# Shaping a minibinder for a Lactobacillales transposase

This site on a transposase from Lactobacillales mixes oily side chains with charged helical residues and a loop near the start of the chain. A binder must cover the nonpolar surface without stripping water from polar groups that then find no partner.

Target sequence, possibly one domain of the protein: MSIRYSQDFKDSLVKLHQEGRSLKSLAEEFGPSKDSIAIWVKQATPIMIKGQSKTLKDVKQLEKRLAILEEENEILSRIA

Starting binder, 74 residues: MSIPEKFVKIASEYASSGLSAEEFIKKRGVSIHEGLALAHGAAAVLAEQGEDELRKAAERMARELKELIEKEES

Predicted structure:
């Protein structure tokens, strides 16, 4: 009977690979084949089908918006 | 030992330890994300084996580690 891995398990292995663990190392330690883990990594990778890459200006604007939202959230938590 | 046996052993050690998931991973010397992979792998193996109580312990370990990550990011 084959083991059915949860999406949470697959996500954990993808995270470890993103942190630097090789597909071979993960397969040897956790059991799924390296080909299976490679598929899960591809499925978790965002596909940027925007027709454009993000520019440095876009990244800076996103960082600025995040900072504003964090401040707005702090203010909202103090309402009353 | 085989990988399924390793997962069962890890879940059994956690369940019998009386430790929180955080204390358990520190004792084992593994990262939070390694702990998550171990807990979820154990849950999958234990579900296949029909070991319901030990599977619930593995799922509790995973839940505690996810909560720990969320607290440290707040």
């Amino acid at each position: 009977m084959s083991i059915r891995y949860s999406q949470d398990f697959k996500d954990s292995l993808v995270k470890l690979h993103q942190e630097g663990r090789s597909l071979k190392s993960l397969a040897e330690e956790f059991g799924p084949s390296k080909d299976s883990i490679a598929i899960w990594v591809k499925q978790a990778t965002p596909i940027m089908i925007k027709g454009q890459s993000k520019t440095l200006k876009d990244v800076k604007q996103l960082e600025k918006r995040l900072a504003i939202l964090e401040e707005e959230n702090e203010i909202l938590s103090r309402i009353a | 030992m085989s990988i399924p046996e390793k997962f069962v052993k890890i879940a059994s050690e956690y369940a019998s330890s009386g430790l929180s998931a955080e204390e358990f991973i520190k004792k084992r010397g593994v990262s939070i994300h390694e702990g998550l992979a171990l807990a979820h792998g154990a849950a999958a193996v234990l579900a296949e084996q029909g070991e319901d109580e030990l599977r619930k312990a593995a799922e509790r370990m995973a839940r505690e580690l996810k909560e720990l990550i969320e607290k440290e990011e707040s």

At the start, binder helix 1 meets target F30 and G31. Binder helix 3 runs from target K15, L16 and R21, past F30 and F9, to Y5 and M1, while helix 4 reaches target D8.

The structures, and the binding outcomes judged from their interfaces, are computed rather than measured. Each variant is made from and compared with the working design, the best so far, and its substitutions carry forward only if it comes out ahead.

## 1. H40->I/A42->T/A44->P

H40->I/A42->T/A44->P comes out behind the starting design in the prediction. Binder I40 still lies against target D8 and F9, and position 42 has no stable contact either way, but P44 loses alanine's contact with target Y5. Proline may disturb helix 3, though its effect is not isolated.

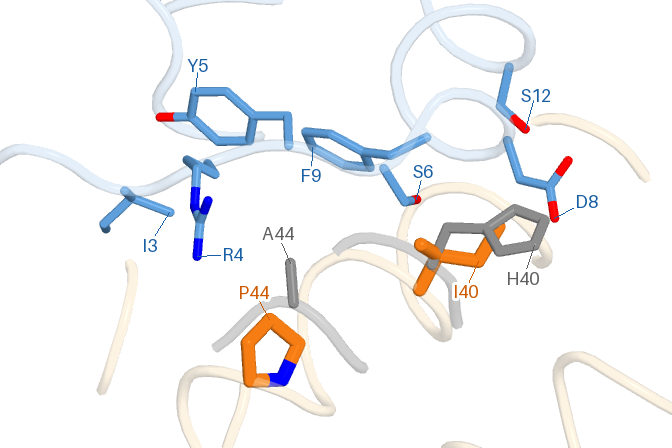
H40->I and A44->P near target Y5, D8 and F9, with old side chains gray, new ones orange and target residues blue. These views use one predicted model apiece and draw its polar contacts as dashes; the text goes by what most predictions agree on, which may be fewer bonds.

## 2. I3->E/F7->V/E48->L

With I3->E/F7->V/E48->L, the design falls far behind. Binder I3 and F7 normally cover target F30, and E48 meets target M1, but this variant cannot be placed reliably. Adding charge and removing bulk beside the target's aromatic ring is a plausible cause.

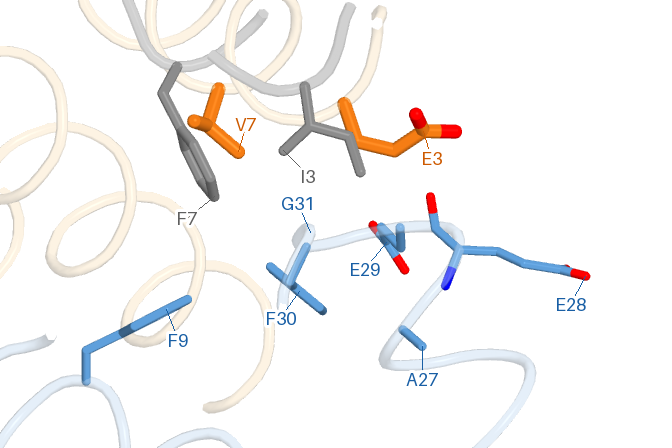
I3->E and F7->V beside target F9, E29, F30 and G31.

## 3. E48->D

E48->D leaves the prediction about level, so glutamate stays. The shorter acid on helix 3 rests against target I3 instead of M1, apparently an even trade.

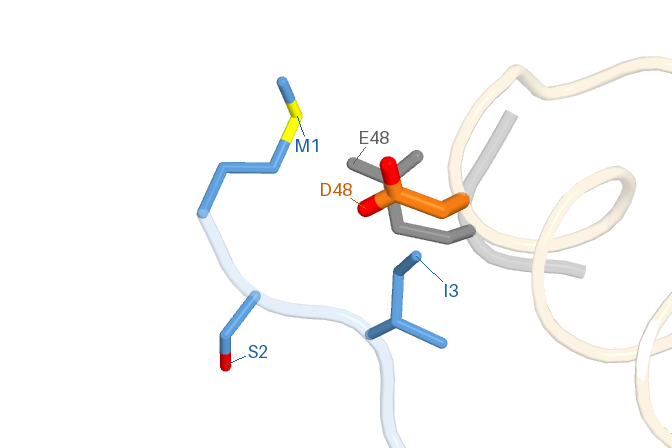
E48->D with target M1, S2 and I3.

## 4. F7->G

F7->G puts the design behind. Glycine removes the helix 1 ring that lies against target F30, and no dependable binding arrangement emerges. Both the lost nonpolar surface and glycine's weak preference for helices could contribute.

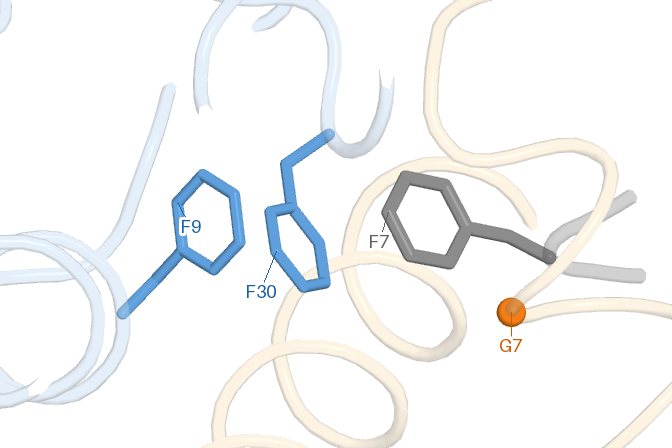
F7->G next to target F9 and F30.

## 5. L36->F/L38->E/K66->L

The prediction places L36->F/L38->E/K66->L behind the working design. Binder L36 only grazes target S12, whereas F36 reaches target D8 and F9. However, binder E38 sets a charge against target F30, and L66 touches target D8 without lysine's salt bridge. Partly burying an acid may outweigh the added packing, but the effects cannot be separated.

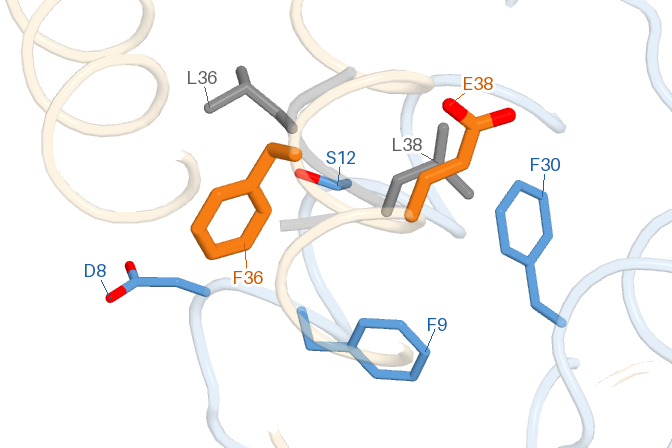
L36->F and L38->E among target D8, F9, S12 and F30.

## 6. K66->N

K66->N finishes roughly even and is not kept. Helix 4 gives up its salt bridge to target D8, and asparagine finds no lasting replacement. The bridge seems dispensable, as is common where water competes for both charges, so its loss probably does not explain variant 5.

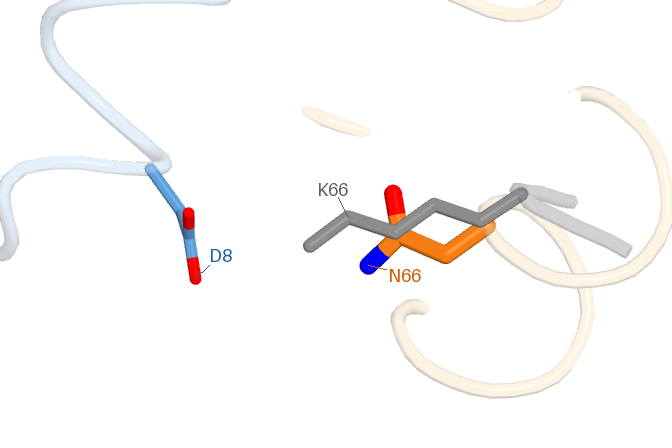
K66->N and target D8.

## 7. H40->V/V45->Y/E48->L

H40->V/V45->Y/E48->L lands far behind, with no trustworthy placement on the target. Beforehand, binder H40 covers target D8 and F9, V45 brushes target I3, and E48 meets target M1. E48->L also appears in variant 2, but again with other substitutions, so the cause remains open.

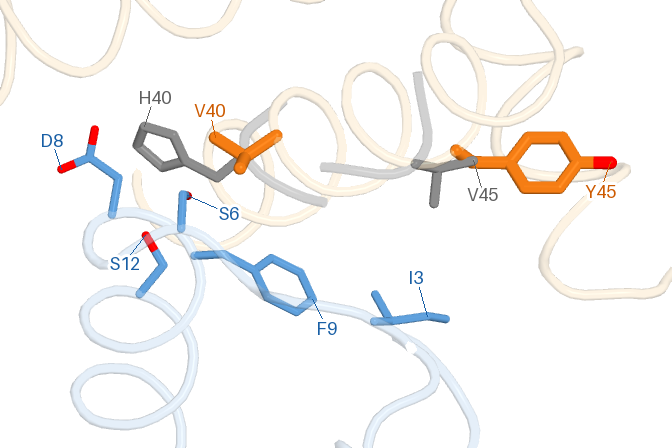
H40->V and V45->Y near target I3, D8 and F9.

## 8. A44->D

A44->D comes out ahead in the prediction and enters the working design. Like alanine, this helix 3 aspartate touches target Y5, but it also lies against target S6 and hydrogen-bonds to both its backbone and its side chain. Binder F7 gains contact with target F9 as well.

A carboxylate can accept hydrogen bonds from a backbone NH and a serine hydroxyl together. Loops often leave such donors available, which likely explains the benefit.

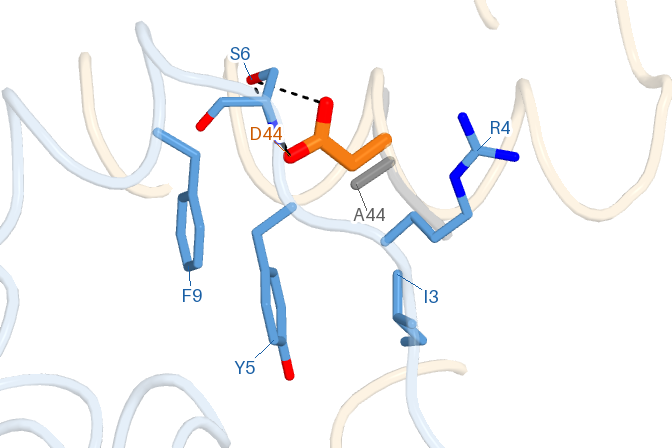
A44->D beside target Y5, S6 and F9.

## 9. I3->P/H33->L/E67->R

I3->P/H33->L/E67->R roughly ties with the new working design and is set aside. Binder P3 preserves contact with target F30 and G31, and L33 keeps histidine's contacts with target K15, L16 and E19. Binder position 67 has no regular partner before or after, so little changes at the interface.

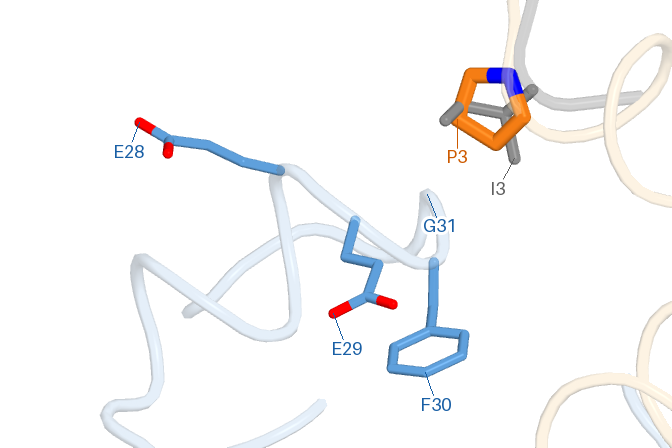
I3->P near target E29, F30 and G31.

## 10. F7->L/H40->Y/V45->T

F7->L/H40->Y/V45->T moves ahead, and all three substitutions carry forward. Binder Y40 retains target D8 and F9 and extends to S12. Other contacts thin out: binder L7 loses target F9 and only skims F30, T45 loses a faint touch on target I3, and binder E34 and D44 leave target L16 and Y5, respectively.

Tyrosine, with a broad ring and a polar tip, may suit this mixed patch well enough to compensate, although no variant tests it alone.

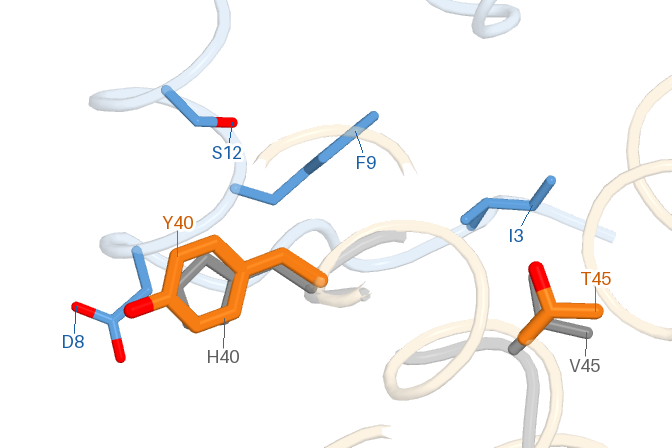
H40->Y and V45->T with target I3, D8, F9 and S12.

## 11. E34->R/A37->W/Y40->R

A large predicted setback follows E34->R/A37->W/Y40->R. With no reliable complex, only the old contacts offer clues. Binder R34 replaces the acid paired with target R21, W37 adds bulk where alanine meets target F30, and R40 removes the ring beside target F9. Repulsion, crowding and lost packing are all possible.

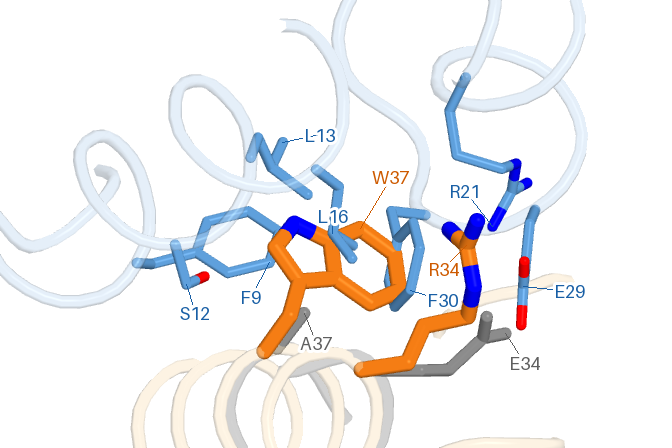
E34->R and A37->W, laid onto the earlier design's pose, near target L16, R21 and F30.

## 12. I3->P/Q49->M/E51->R

I3->P/Q49->M/E51->R pulls ahead and becomes the working design. Binder P3 keeps isoleucine's contacts with target E29, F30 and G31, and loop position 51 remains without a stable partner. Binder M49 reaches target M1, which glutamine does not hold. In addition, binder P4 and T45 settle against target I3, and D44 regains target Y5.

Fuller coverage of the target's first few residues plausibly explains the gain, but the credit belongs to the whole set.

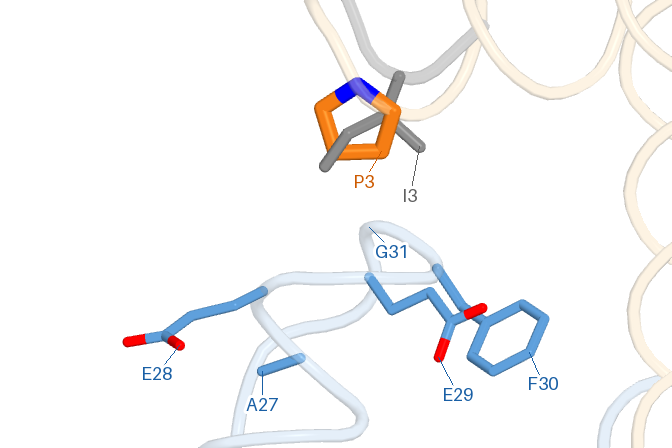
I3->P alongside target E29, F30 and G31.

## 13. D44->T

On its own, D44->T drops the design far behind. Threonine still touches target Y5 but loses the packing and hydrogen bonds with target S6. Binder P4 and T45 also release target I3, and H33 leaves target E19. A branched, neutral side chain apparently cannot replace the carboxylate, which may anchor the neighboring contacts too.

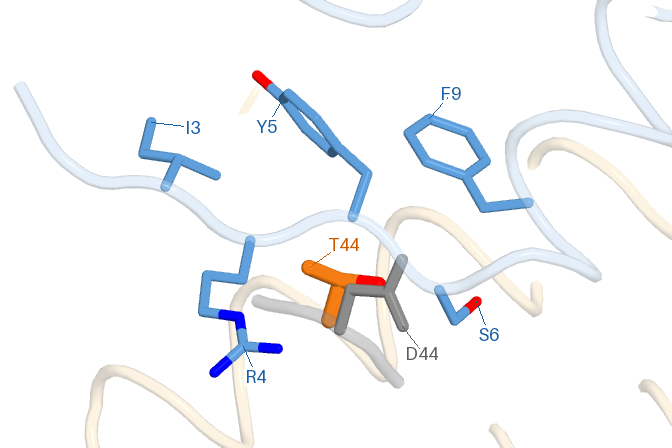
D44->T near target I3, Y5 and S6.

## 14. L7->A/H33->L/E48->S

L7->A/H33->L/E48->S trails in the prediction. Binder L7 by now rests against target F30, a contact alanine loses. Binder P3 also leaves target E29, F30 and G31, although K6 gains a hydrogen bond to the target E29 backbone. Binder L33 adds target L16, while S48 loosens contact with target S2 and I3.

Since H33->L is tolerated in variant 9, the two shortened side chains are the likelier causes.

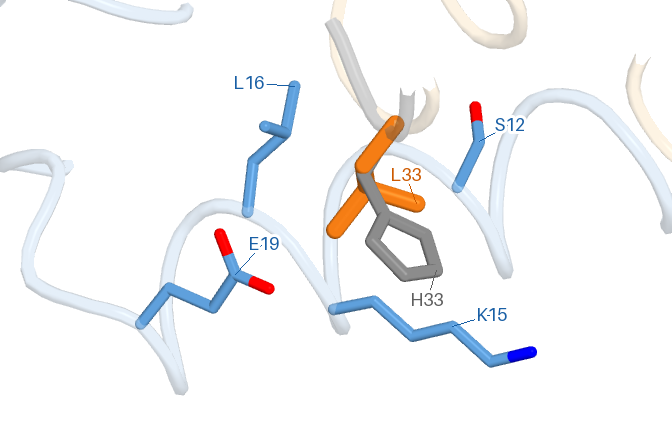
H33->L with target K15, L16 and E19.

## 15. L38->I

The prediction puts L38->I ahead, and it is retained. Both isomers lie against target F30 from helix 3, while binder P3 loses target E29. Isoleucine's shape may fit better, but the contacts do not explain the gain.

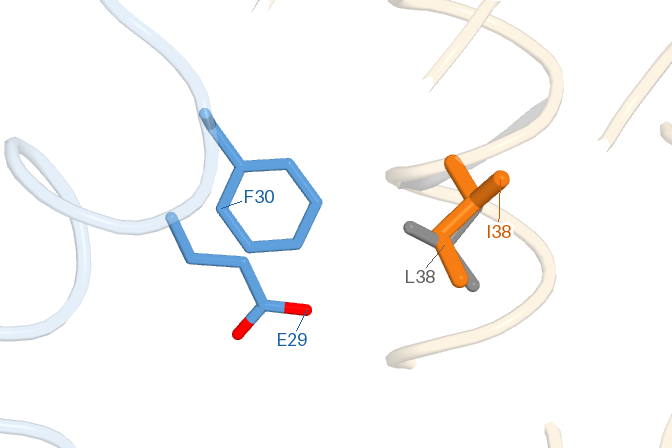
L38->I beside target E29 and F30.

## 16. A37->N

A37->N comes out far behind. Alanine on helix 3 sits against target F30, whereas the asparagine variant has no convincing docked arrangement. The larger, polar amide probably lacks both room and hydrogen-bond partners here.

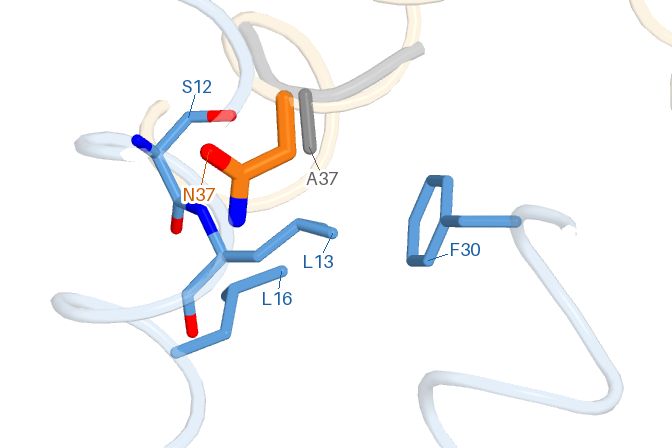
A37->N, laid onto the earlier design's pose, among target S12, L13, L16 and F30.

## 17. K6->R

K6->R makes little predicted difference, and lysine stays. Arginine on helix 1 hydrogen-bonds to the backbone of target E28, where lysine has no persistent contact. The cost of immobilizing a long side chain may cancel the benefit.

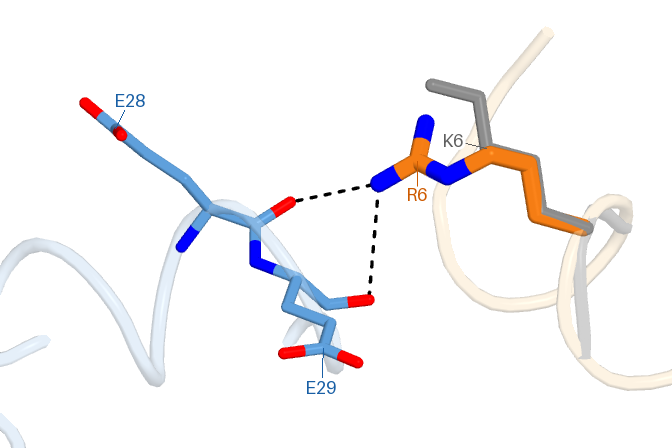
K6->R near target E28 and E29.

## 18. E34->Y/I38->L/D44->N

E34->Y/I38->L/D44->N trails by a wide margin. Binder Y34 trades the salt bridge with target R21 for packing against target L16, E29 and F30 and a hydrogen bond to E29. Binder L38 still meets target F30, but N44 loses the bonds to target S6 and only brushes Y5 and F9. Binder P3 shifts from target F30 and G31 to E28 and E29, P4 leaves target I3, and Y40 gains a hydrogen bond to target D8.

Variant 13 makes the lost bonds to target S6 a strong suspect, and variant 15 suggests that restoring leucine also costs something.

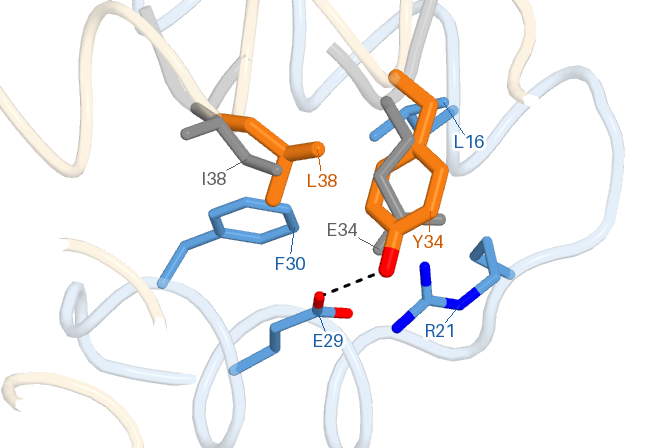
E34->Y and I38->L with target L16, R21, E29 and F30.

## 19. L7->V

L7->V ends up behind the working design. Both side chains touch target F30, so the contacts give no clear reason. Valine's shorter reach or lower helix preference may matter.

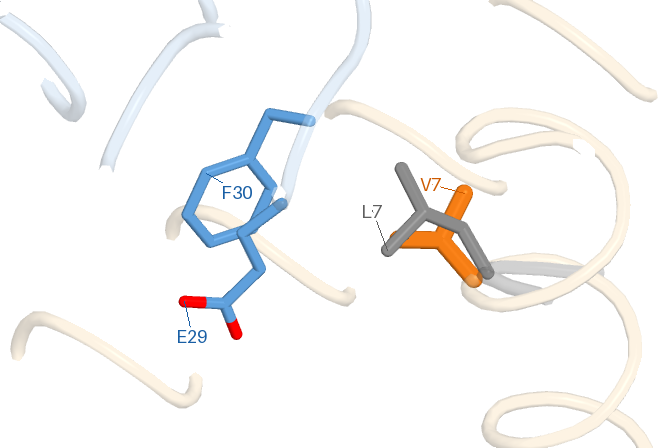
L7->V next to target E29 and F30.

## The resulting design

The best design overall is variant 15, far ahead of the start and with a confidently predicted interface. It carries I3->P/F7->L/L38->I/H40->Y/A44->D/V45->T/Q49->M/E51->R.

Final sequence: MSPPEKLVKIASEYASSGLSAEEFIKKRGVSIHEGLAIAYGAADTLAEMGRDELRKAAERMARELKELIEKEES

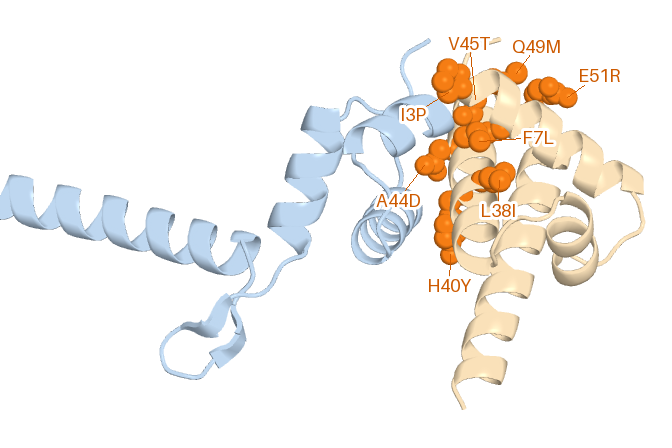
The whole final complex, with the target pale blue, the binder pale orange and side chains that differ from the start as orange spheres.

## What this target wants from a binder

The predictions most clearly favor aspartate at binder position 44, hydrogen-bonded to the backbone and side chain of target S6. Around target F30, they favor a fitted nonpolar cluster: a small alanine at binder position 37, isoleucine at 38, a sizeable hydrophobe such as leucine or phenylalanine at 7, and proline or isoleucine at 3.

With support only from combined substitutions, they also favor binder Y40 over target D8 and F9, M49 against target M1, and keeping E34 paired with target R21. Peripheral polar contacts from binder positions 6 and 66 make little predicted difference.

The predictions argue against replacing binder D44, even with another small polar residue, against shrinking position 7 to valine or smaller, and against putting bulk or polarity at 37. Less certainly, they disfavor acids at binder positions 3 and 38, beside target F30.